# Antibody Fv against an Immunity protein 50: mutation notes

The landmark of this site is a phenylalanine on a target strand, directly after two glycines. With so little side chain beside it, its ring is an obvious handhold for a binder.

The target was Immunity protein 50 of a polymorphic toxin system, from the Rhizobium/Agrobacterium group. Immunity proteins of this kind protect bacteria from toxins. The binder was an antibody Fv, a heavy-chain and a light-chain variable domain. Everything below is computed, not measured: a structure prediction model supplied both the poses and the scores behind each outcome, and no assay was run.

Target sequence: MVIDNFDDLPLAKCWEYRFVEELVVKRISPVGFLDIKMVLTKQVPASSERITVHFDQCVEFRPDRMFILSGLDLQIEPKRSAFFEEVRFRIFDRENDAFEFLCGGFIFEIANVP

Starting Fv, heavy chain then light chain: VH: QVQLVQSGAEVKKPGSSVKVSCKASGGSISLYRVSWVRQAPGQGLEWMGWIFTFIDLTNYAQKFQGRVIITADESSNTAYMELNSLKSEDTAVYYCAKGPDPGDSGGSAFYQHELDIWGQGTMVTVSS VL: DIVLTQTPLSLPVSLGDQASISCRSSQSSLKYNGNNNVHWYLQKPGQSPKLLIYKASNRASGVPDRFSGSGSGTDFTLKISRVEAEDLGVYFCSQLTSGYPSTFGAGTKLELK

This is the structural model for those sequences.
């Protein structure tokens, strides 16, 4: 199942997936934006239950303490920026402030749960 | 400007597989969504699935889940659609089409679902 | 899945007529801050489909201004102010919601009387 809009975000059930298994930050675009991939699991290690979220047009990426392996509470909230017209969302960890960044969009990849 | 050129027509027997190619020119296939749409003779358009190469993400219509495989090869700038276990009902023209480039429509490519450039189509005939 | 209902399925016209094609969705197209994700395509005989209108009302590059799109939520309309011979063919609407790509309407054939 793919979720690619804010109105359907609750269908991702992000609150159930509290542990970062993978965090990838890439510069794919020549215009200086980042692409960020997160793989989140319900438990660590070795979980078959996971969600993957991709963020594009990311700016102001601030990983704090780099110990994002503690449980987190991923939040995605609408946000506009005076400096970056592409920005639509603020992404942050509400539990531990392990990270914060701004992005243009997100897309979830979710395994079907019977 | 991007152009999509597809492989030639194919005649297949029931139970076999077909793999249609879609080569992009004038831009990198890794920058945009590539979708596959088919059209049976005298019928409308039917969406099959898409690939976002740069994030390795595919999505398939439920009707084709388990029978369709969509892939891309960035080195040859080519997307592929493979349809397995062919039936006579799979006789159709198969199109590849692309979504807008990330910078063209002013926003995240994840939310741009319109198909702005289409390939010429590939006729696949399934008959005994 | 979303069902798109196009009316009419066939639209006979004379050249120079105004034409109007309707697309009704079983679910609202409004996503993320009110964007309408309904798009219109024209397929001329023997050709691939071509994008005409995206996000309900935006003309694609190279599309003449006699084409206009309108609507919001569930009801969408494509209008042609003066039909020309090059406008004949089948018109499809499409919509994407709930994480799935485009669903297409059945098509409307614009043809000479």
């Amino acid at each position: 199942m793919v979720i690619d809009n804010f109105d359907d975000l609750p269908l991702a059930k992000c609150w159930e997936y509290r542990f970062v298994e993978e965090l990838v930050v890439k510069r794919i675009s020549p215009v200086g934006f980042l692409d960020i991939k997160m793989v989140l699991t319900k438990q660590v290690p070795a979980s078959s239950e996971r969600i993957t979220v991709h963020f594009d047009q990311c700016v102001e990426f601030r990983p704090d303490r780099m110990f994002i392996l503690s449980g987190l509470d991923l939040q995605i909230e609408p946000k506009r920026s005076a400096f970056f017209e592409e920005v639509r969302f603020r992404i942050f960890d509400r539990e531990n402030d392990a990270f914060e960044f701004l992005c243009g969009g997100f897309i979830f990849e979710i395994a079907n749960v019977p | 400007q991007v152009q999509l050129v597809q492989s030639g027509a194919e005649v297949k027997k029931p139970g076999s597989s077909v793999k249609v190619s879609c080569k992009a020119s004038g831009g990198s296939i890794s920058l945009y969504r590539v979708s596959w749409v088919r059209q049976a003779p005298g019928q409308g358009l039917e969406w099959m699935g898409w690939i976002f190469t740069f994030i390795d993400l595919t999505n398939y219509a439920q009707k084709f889940q388990g029978r369709v495989i969509i892939t891309a090869d960035e080195s040859s700038n080519t997307a592929y659609m493979e349809l397995n276990s062919l039936k006579s009902e799979d006789t159709a023209v198969y199109y590849c089409a692309k979504g807008p480039d990330p910078g063209d429509s002013g926003g995240s490519a994840f939310y741009q679902h319109e198909l702005d450039i289409w390939g010429q189509g590939t006729m696949v005939t399934v008959s005994s | 899945d979303i069902v798109l209902t196009q009316t009419p399925l066939s639209l006979p016209v004379s050249l120079g007529d105004q034409a109007s094609i309707s697309c009704r969705s079983s679910q609202s197209s409004l996503k993320y801050n009110g964007n309408n994700n309904v798009h219109w395509y024209l397929q001329k005989p023997g050709q691939s489909p071509k994008l005409l209108i995206y996000k309900a009302s935006n003309r694609a590059s190279g599309v003449p201004d006699r084409f206009s799109g309108s609507g919001s939520g569930t009801d969408f309309t494509l209008k042609i102010s003066r039909v020309e011979a090059e406008d004949l063919g089948v018109y499809f609407c499409s919509q994407l919601t709930s994480g799935y790509p485009s669903t297409f309407g059945a098509g409307t054939k614009l043809e000479l009387k």

Residues are numbered sequentially along each chain, not by an antibody scheme. The landmark is target Phe106, after Gly104 and Gly105. In the starting model, heavy-chain Phe110 and Tyr111, both in CDR-H3, packed against it. Heavy-chain Ser108 and Ala109 bonded to target Asp56, while CDR-H2 covered target Val2, His54, Ile107 and Glu109. The light chain added mainly Tyr32, against target Phe6 and Phe89. Each candidate below carried two mutations and was compared with the parent, the running best at that point.

## Light-chain K31D and G99L

Against the target, K31D with G99L was predicted to make a better binder, and the pair became the new parent. Lys31, in CDR-L1, had only grazed target Asn5 and Asp7, and Asp31 made no steady contact. Gly99, in CDR-L3, had little to offer target Val2 and Asp4. Leu99 packed on target Met1, Asp8 and Leu11. The likely reason is added greasy surface beside Met1 and Leu11, though the mutations were not separated. Nearby, light-chain Tyr32 also reached target Pro78, and Asn33 bonded to Arg88.

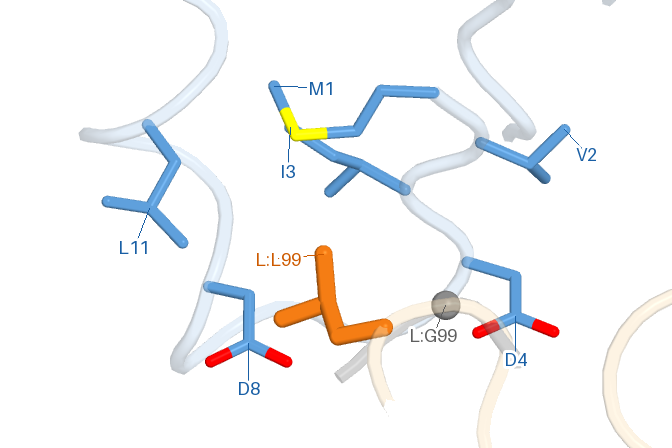
Light-chain G99L with target Met1, Val2, Ile3, Asp4, Asp8 and Leu11; the old side chain is gray, the new one orange and the target blue. Only one of the repeated predictions is pictured each time, with dashes for its possible hydrogen bonds; the discussion ignores those that don't recur across predictions.

## Heavy-chain A109L and light-chain P101T

For A109L with P101T, the model expected binding to fall, and by a large margin, so the parent stayed. Heavy-chain Ala109 held target Asp56 through a backbone hydrogen bond, and light-chain Pro101 had no steady contact. The model could not place the double mutant with confidence, so there were no new contacts to read. The old ones do not explain the size of the drop, or which mutation caused it.

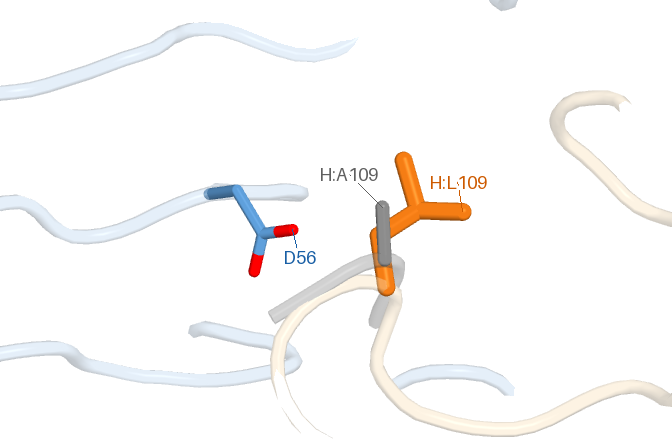
Heavy-chain A109L laid onto the parent's pose, with target Asp56.

## Heavy-chain G107E and Y111K

Looked at G107E with Y111K next, both in CDR-H3. Predicted call: reduces binding. The parent was kept. Tyr111 had packed on target Asp4, Phe89 and Gly105, and its side chain bonded to the backbone of Phe106. Lys111 only brushed Asp4 and Gly104. Glu107 lightly touched target Gln57, as Gly107 had, and also Arg88. Lysine has no aromatic ring to set against the phenylalanines, which probably contributed. Heavy-chain Phe110 also lost its contact with Gly105, and light-chain Asn33 its bond to Arg88.

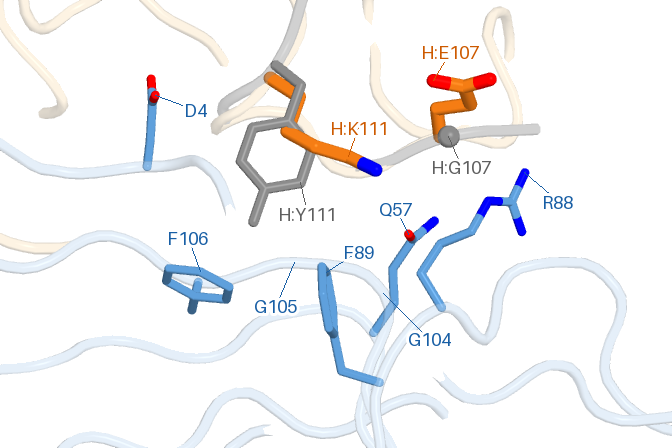
Heavy-chain Y111K and G107E with target Asp4, Gln57, Arg88, Phe89, Gly104, Gly105 and Phe106.

## Heavy-chain I55F and light-chain S98M

Against the target, I55F with S98M was predicted to make a far worse binder, and the parent stayed in place. Ile55, in CDR-H2, had packed on target His54. Ser98, in CDR-L3, had packed on Val2 and Asp4 and hydrogen-bonded to Asp4. No trustworthy pose came back for the pair. Methionine cannot replace serine's hydrogen bond to an acidic residue, which may be part of the story, but the share owed to I55F is unknown.

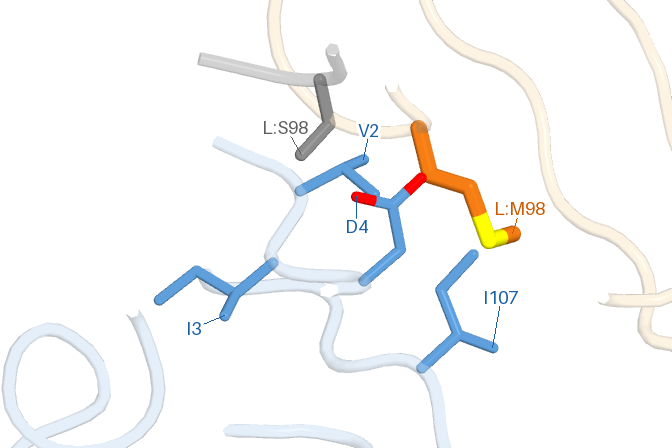
Light-chain S98M laid onto the parent's pose, with target Val2, Ile3, Asp4 and Ile107.

## Light-chain Y32S and L96Y

For Y32S with L96Y, the model expected binding to rise, and this candidate became the parent. Tyr32, in CDR-L1, had packed on target Phe6, Pro78 and Phe89. Ser32 kept only Phe6 of these but formed hydrogen bonds with Asn5, Phe6 and Asp7, some through its own backbone. In CDR-L3, Leu96 had made no steady contact, while Tyr96 packed on and hydrogen-bonded to Asp4. The gain plausibly came from polar groups meeting a polar stretch of target, at the cost of light-chain Asn33's contacts with Arg88. Credit belongs to the pair.

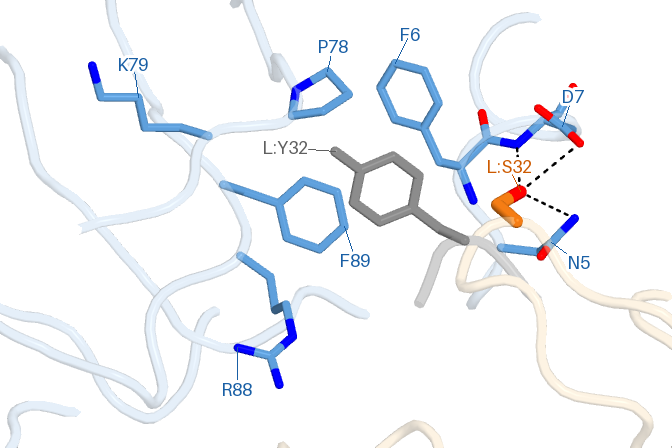
Light-chain Y32S with target Asn5, Phe6, Asp7, Pro78, Lys79, Arg88 and Phe89.

## Heavy-chain I55Y and light-chain S32R

Looked at I55Y with S32R. Predicted call: strongly reduces binding. The parent was unchanged. At stake were Ile55's packing on target His54 and the new Ser32 network with Asn5, Phe6 and Asp7. The model gave no reliable placement for the pair. Arginine is much larger than serine and may not have fitted where Ser32 sat. Its positive charge might have been expected to suit Asp7, but that did not rescue the candidate.

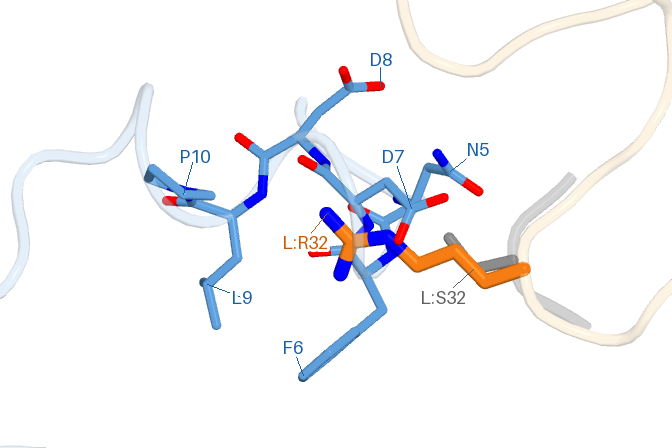
Light-chain S32R laid onto the parent's pose, with target Asn5, Phe6, Asp7, Asp8, Leu9 and Pro10.

## Heavy-chain L57R and N59E

Against the target, L57R with N59E was predicted to make a far worse binder, so neither mutation was carried forward. Both sit in CDR-H2. Leu57 had packed on target Ile107 and Glu109, and Asn59 on Val2. The mutant interface could not be modelled with confidence. Two charged side chains had replaced uncharged ones next to Ile107 and Val2, a poor exchange for greasy neighbors, although the candidate cannot say which hurt more.

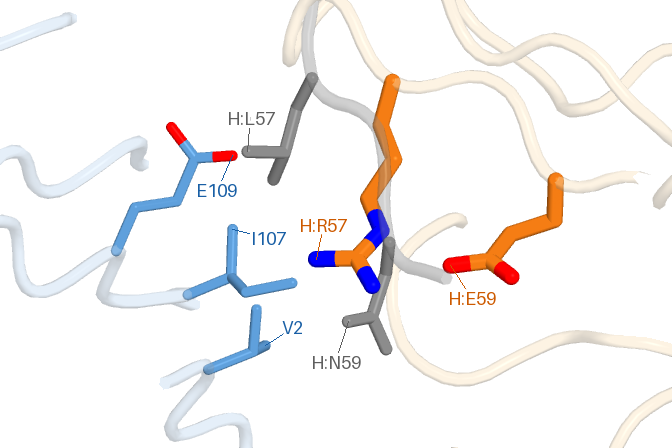
Heavy-chain L57R and N59E with target Val2, Ile107 and Glu109.

## Heavy-chain F110S and Y111K

For F110S with Y111K, the model expected binding to fall steeply, and the parent held. Phe110 had the widest reach in the interface, packing on target His54, Phe55, Asp56, Gly105, Phe106 and Ile107. Tyr111 covered Asp4, Phe89, Gly105 and Phe106. The candidate removed both CDR-H3 rings, and no dependable pose remained. Losing that much aromatic surface is the likely cause, with the two contributions mixed.

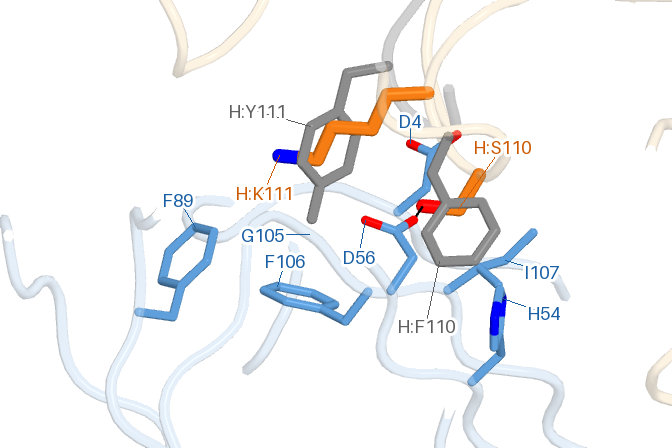
Heavy-chain F110S and Y111K with target Asp4, His54, Asp56, Phe89, Gly105, Phe106 and Ile107.

## Heavy-chain Y111E and light-chain L99M

Looked at Y111E with L99M. Predicted call: strongly reduces binding. The parent stayed. This time the new contacts could be read. Glu111 formed a salt bridge with target Arg88 but lost all of Tyr111's contacts with Asp4, Phe89, Gly105 and Phe106. Met99 kept Asp8 and Leu11 and let go of Met1. Light-chain Ser32 lost its bonds to Asn5, and Ser98 its packing there. One salt bridge apparently did not repay the loss of the aromatic ring.

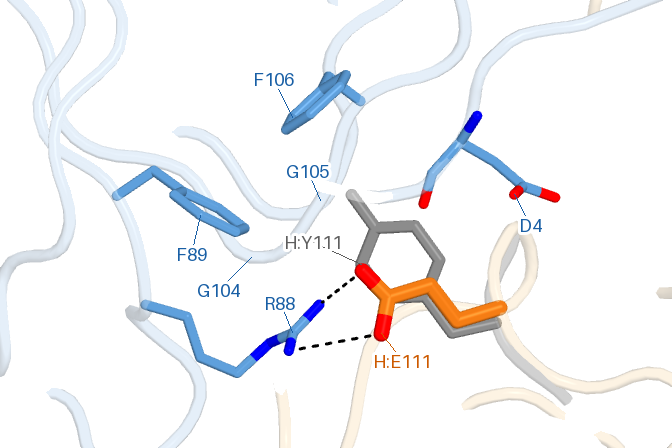
Heavy-chain Y111E with target Asp4, Arg88, Phe89, Gly104, Gly105 and Phe106.

## Heavy-chain L57D and light-chain S98N

Against the target, L57D with S98N was predicted to make a far worse binder, and the parent was retained. Leu57 had packed on target Ile107 and Glu109. Ser98 now packed on Asn5 and hydrogen-bonded to Asp8. The model settled on no clear arrangement for the mutant. Aspartate is charged where leucine was greasy, and it has the same sign as Glu109. The effect of S98N could not be separated.

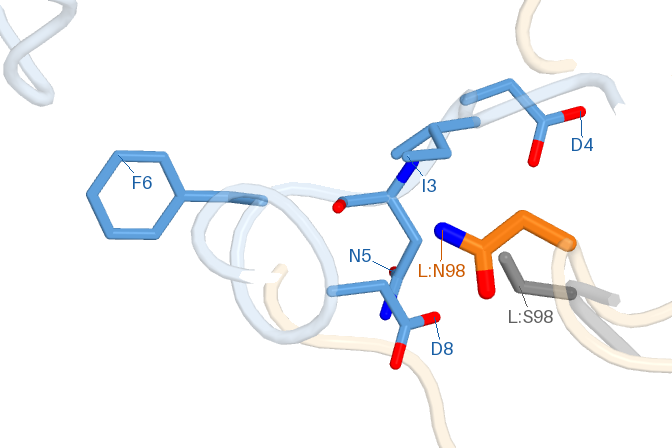
Light-chain S98N laid onto the parent's pose, with target Ile3, Asp4, Asn5, Phe6 and Asp8.

## Heavy-chain W50K and F110S

For W50K with F110S, the model expected binding to drop sharply, and the parent remained. Trp50, in CDR-H2, made only light contact with target Val2 and Ile107 in this parent, whereas Phe110 still spanned the patch from His54 to Ile107. No credible pose emerged. The loss of Phe110's large ring is the more likely cause, since Trp50 had less contact to lose, but W50K was never tried without it.

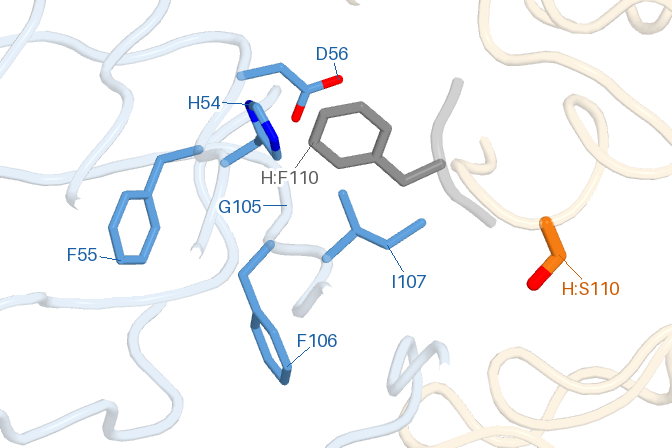
Heavy-chain F110S laid onto the parent's pose, with target His54, Phe55, Asp56, Gly105, Phe106 and Ile107.

## Heavy-chain P102R and A109L

Looked at P102R with A109L. Predicted call: enhances binding. The pair became the new parent. Pro102, in CDR-H3, had made no steady contact, and Arg102 formed a salt bridge with target Asp35. Leu109 kept the backbone hydrogen bond to Asp56 that Ala109 had made. Heavy-chain Phe54 lost its packing on Ile28. The opposite charges of Arg102 and Asp35 offer the simplest explanation. A109L had appeared earlier in a failed pair, so leucine was evidently tolerable here, at least in this company.

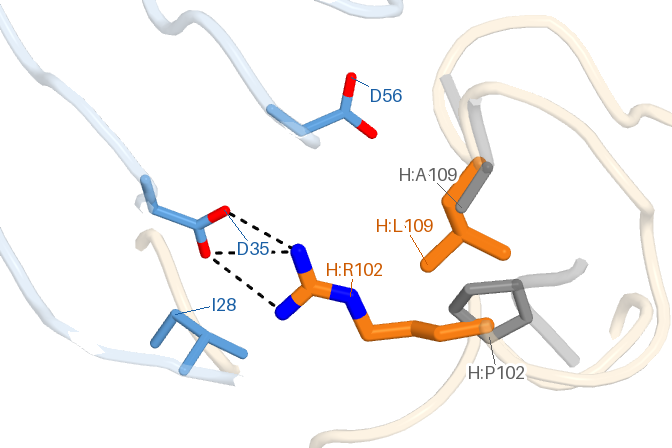
Heavy-chain P102R and A109L with target Ile28, Asp35 and Asp56.

## Heavy-chain S108L and F110V

Against the target, S108L with F110V was predicted to make a far worse binder, and the parent stayed. Ser108 had hydrogen-bonded to target Asp56 and, through its backbone, to Gln57. Phe110 had packed across His54 to Ile107. The model had no confidence in any pose for the pair. Valine is greasy but small and has no ring, so it probably could not cover what phenylalanine had. Leucine also lacks serine's polar group, and the two effects remain tangled.

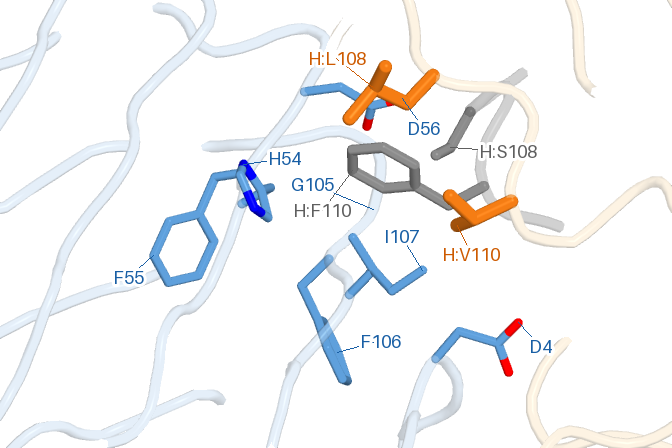
Heavy-chain F110V and S108L with target Asp4, His54, Phe55, Asp56, Gly105, Phe106 and Ile107.

## Heavy-chain Q112R and light-chain L99G

For Q112R with L99G, the model expected binding to fall, and the parent was kept. Position 112, in CDR-H3, had no steady contact before or after. Leu99's packing on target Met1, Asp8 and Leu11 shrank to a faint touch on Asp8, and light-chain Ser32 lost its bonds to Asn5. Glycine has no side chain to fill the space, which is the likelier cause. Heavy-chain Arg102 gained packing on Ile28, evidently not enough to compensate.

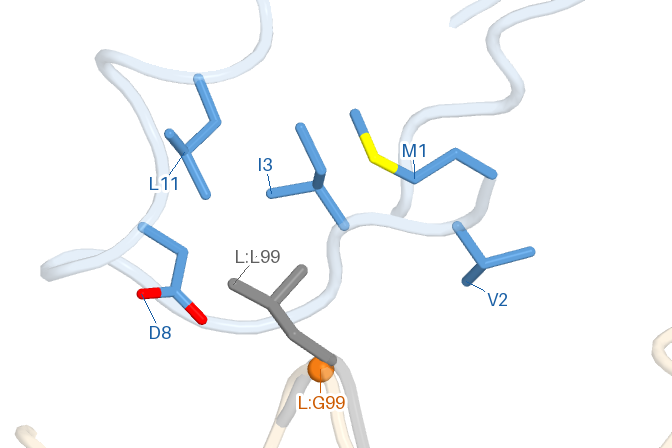
Light-chain L99G with target Met1, Val2, Ile3, Asp8 and Leu11.

## Heavy-chain S108R and light-chain Y96H

Looked at S108R with Y96H. Predicted call: strongly reduces binding. The parent did not change. Ser108 had bonded to target Asp56 and Gln57, and Tyr96 had packed on and bonded to Asp4. The mutant could not be placed reliably. Arginine's charge might have suited Asp56, so its bulk is the more plausible problem, but Y96H may have done some of the damage.

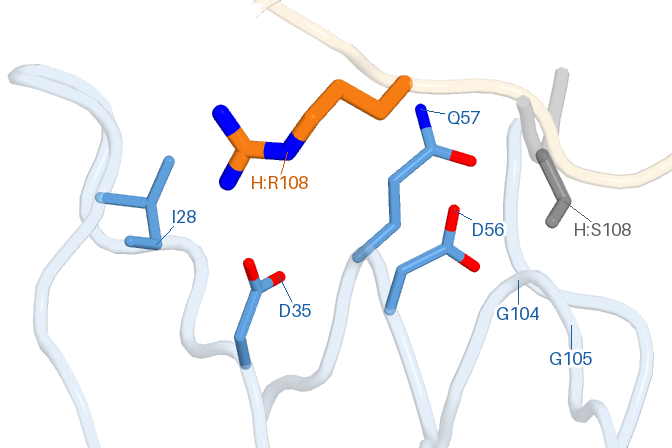
Heavy-chain S108R laid onto the parent's pose, with target Ile28, Asp35, Asp56, Gln57, Gly104 and Gly105.

## Heavy-chain N59L and light-chain S98N

Against the target, N59L with S98N was predicted to make a worse binder, and the parent stood. Leu59 packed on target Val2 just as Asn59 had. Ser98 had hydrogen-bonded to Asp4 and Asp8 and packed on Asn5, whereas Asn98 only skimmed Asn5 and Asp8. Heavy-chain His113 lost its bond to Asp4, and light-chain Ser32 its bonds to Asn5. The loss of Ser98's bonds fits the result best, although asparagine is polar too, so polarity alone was not enough.

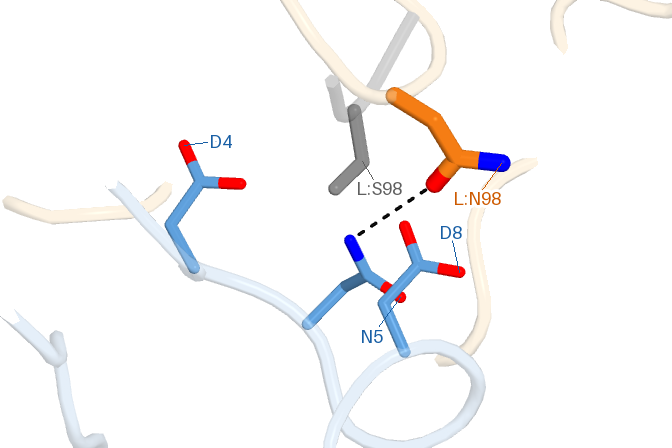
Light-chain S98N with target Asp4, Asn5 and Asp8.

## The final design

The best design overall was the P102R and A109L candidate, which also carried light-chain K31D, Y32S, L96Y and G99L. It was predicted to bind far better than the start, with a confidently modelled interface.

Final Fv, heavy chain then light chain: VH: QVQLVQSGAEVKKPGSSVKVSCKASGGSISLYRVSWVRQAPGQGLEWMGWIFTFIDLTNYAQKFQGRVIITADESSNTAYMELNSLKSEDTAVYYCAKGPDRGDSGGSLFYQHELDIWGQGTMVTVSS VL: DIVLTQTPLSLPVSLGDQASISCRSSQSSLDSNGNNNVHWYLQKPGQSPKLLIYKASNRASGVPDRFSGSGSGTDFTLKISRVEAEDLGVYFCSQYTSLYPSTFGAGTKLELK

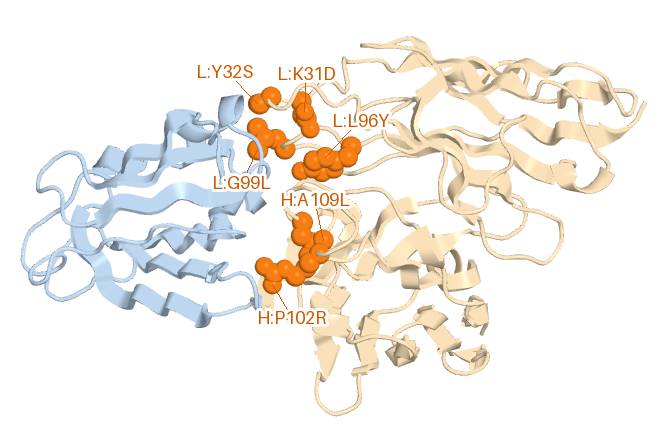
The whole final complex, with the target in pale blue, the binder in pale orange and the side chains that differ from the start as orange spheres.

## What this target wants from a binder

Mutations always came in pairs, so these lessons are what the predictions favor, not proven single effects.

The predictions favor an aromatic core in CDR-H3. Heavy-chain Phe110 covered target His54 to Ile107, and every candidate that replaced it, with serine or valine, was predicted far worse. Tyr111 covered Asp4, Phe89 and Gly105 and bonded to the Phe106 backbone. Lysine and glutamate there both lost out, even when glutamate found Arg88.

Beside that core, heavy-chain position 57 appears to need a greasy side chain against Ile107, since charges of either sign failed there. Position 108 favored a small polar residue near Asp56 and Gln57, as both leucine and arginine came with steep predicted losses. An arginine at 102 was a promising partner for Asp35.

On the light chain, small serines suited positions 32 and 98, close to Asn5, Asp7 and Asp8. Arginine at 32, and methionine or asparagine at 98, all sat in losing pairs. Tyrosine at 96 went well with Asp4. Leucine at 99 filled the space by Met1 and Leu11 that glycine left open.

What to avoid, on these predictions, is removing the CDR-H3 rings, putting charge at heavy-chain 57, or trading the small serines for bulk. Heavy-chain positions 50, 55 and 59 remain less certain, because their mutations always came with another plausible culprit.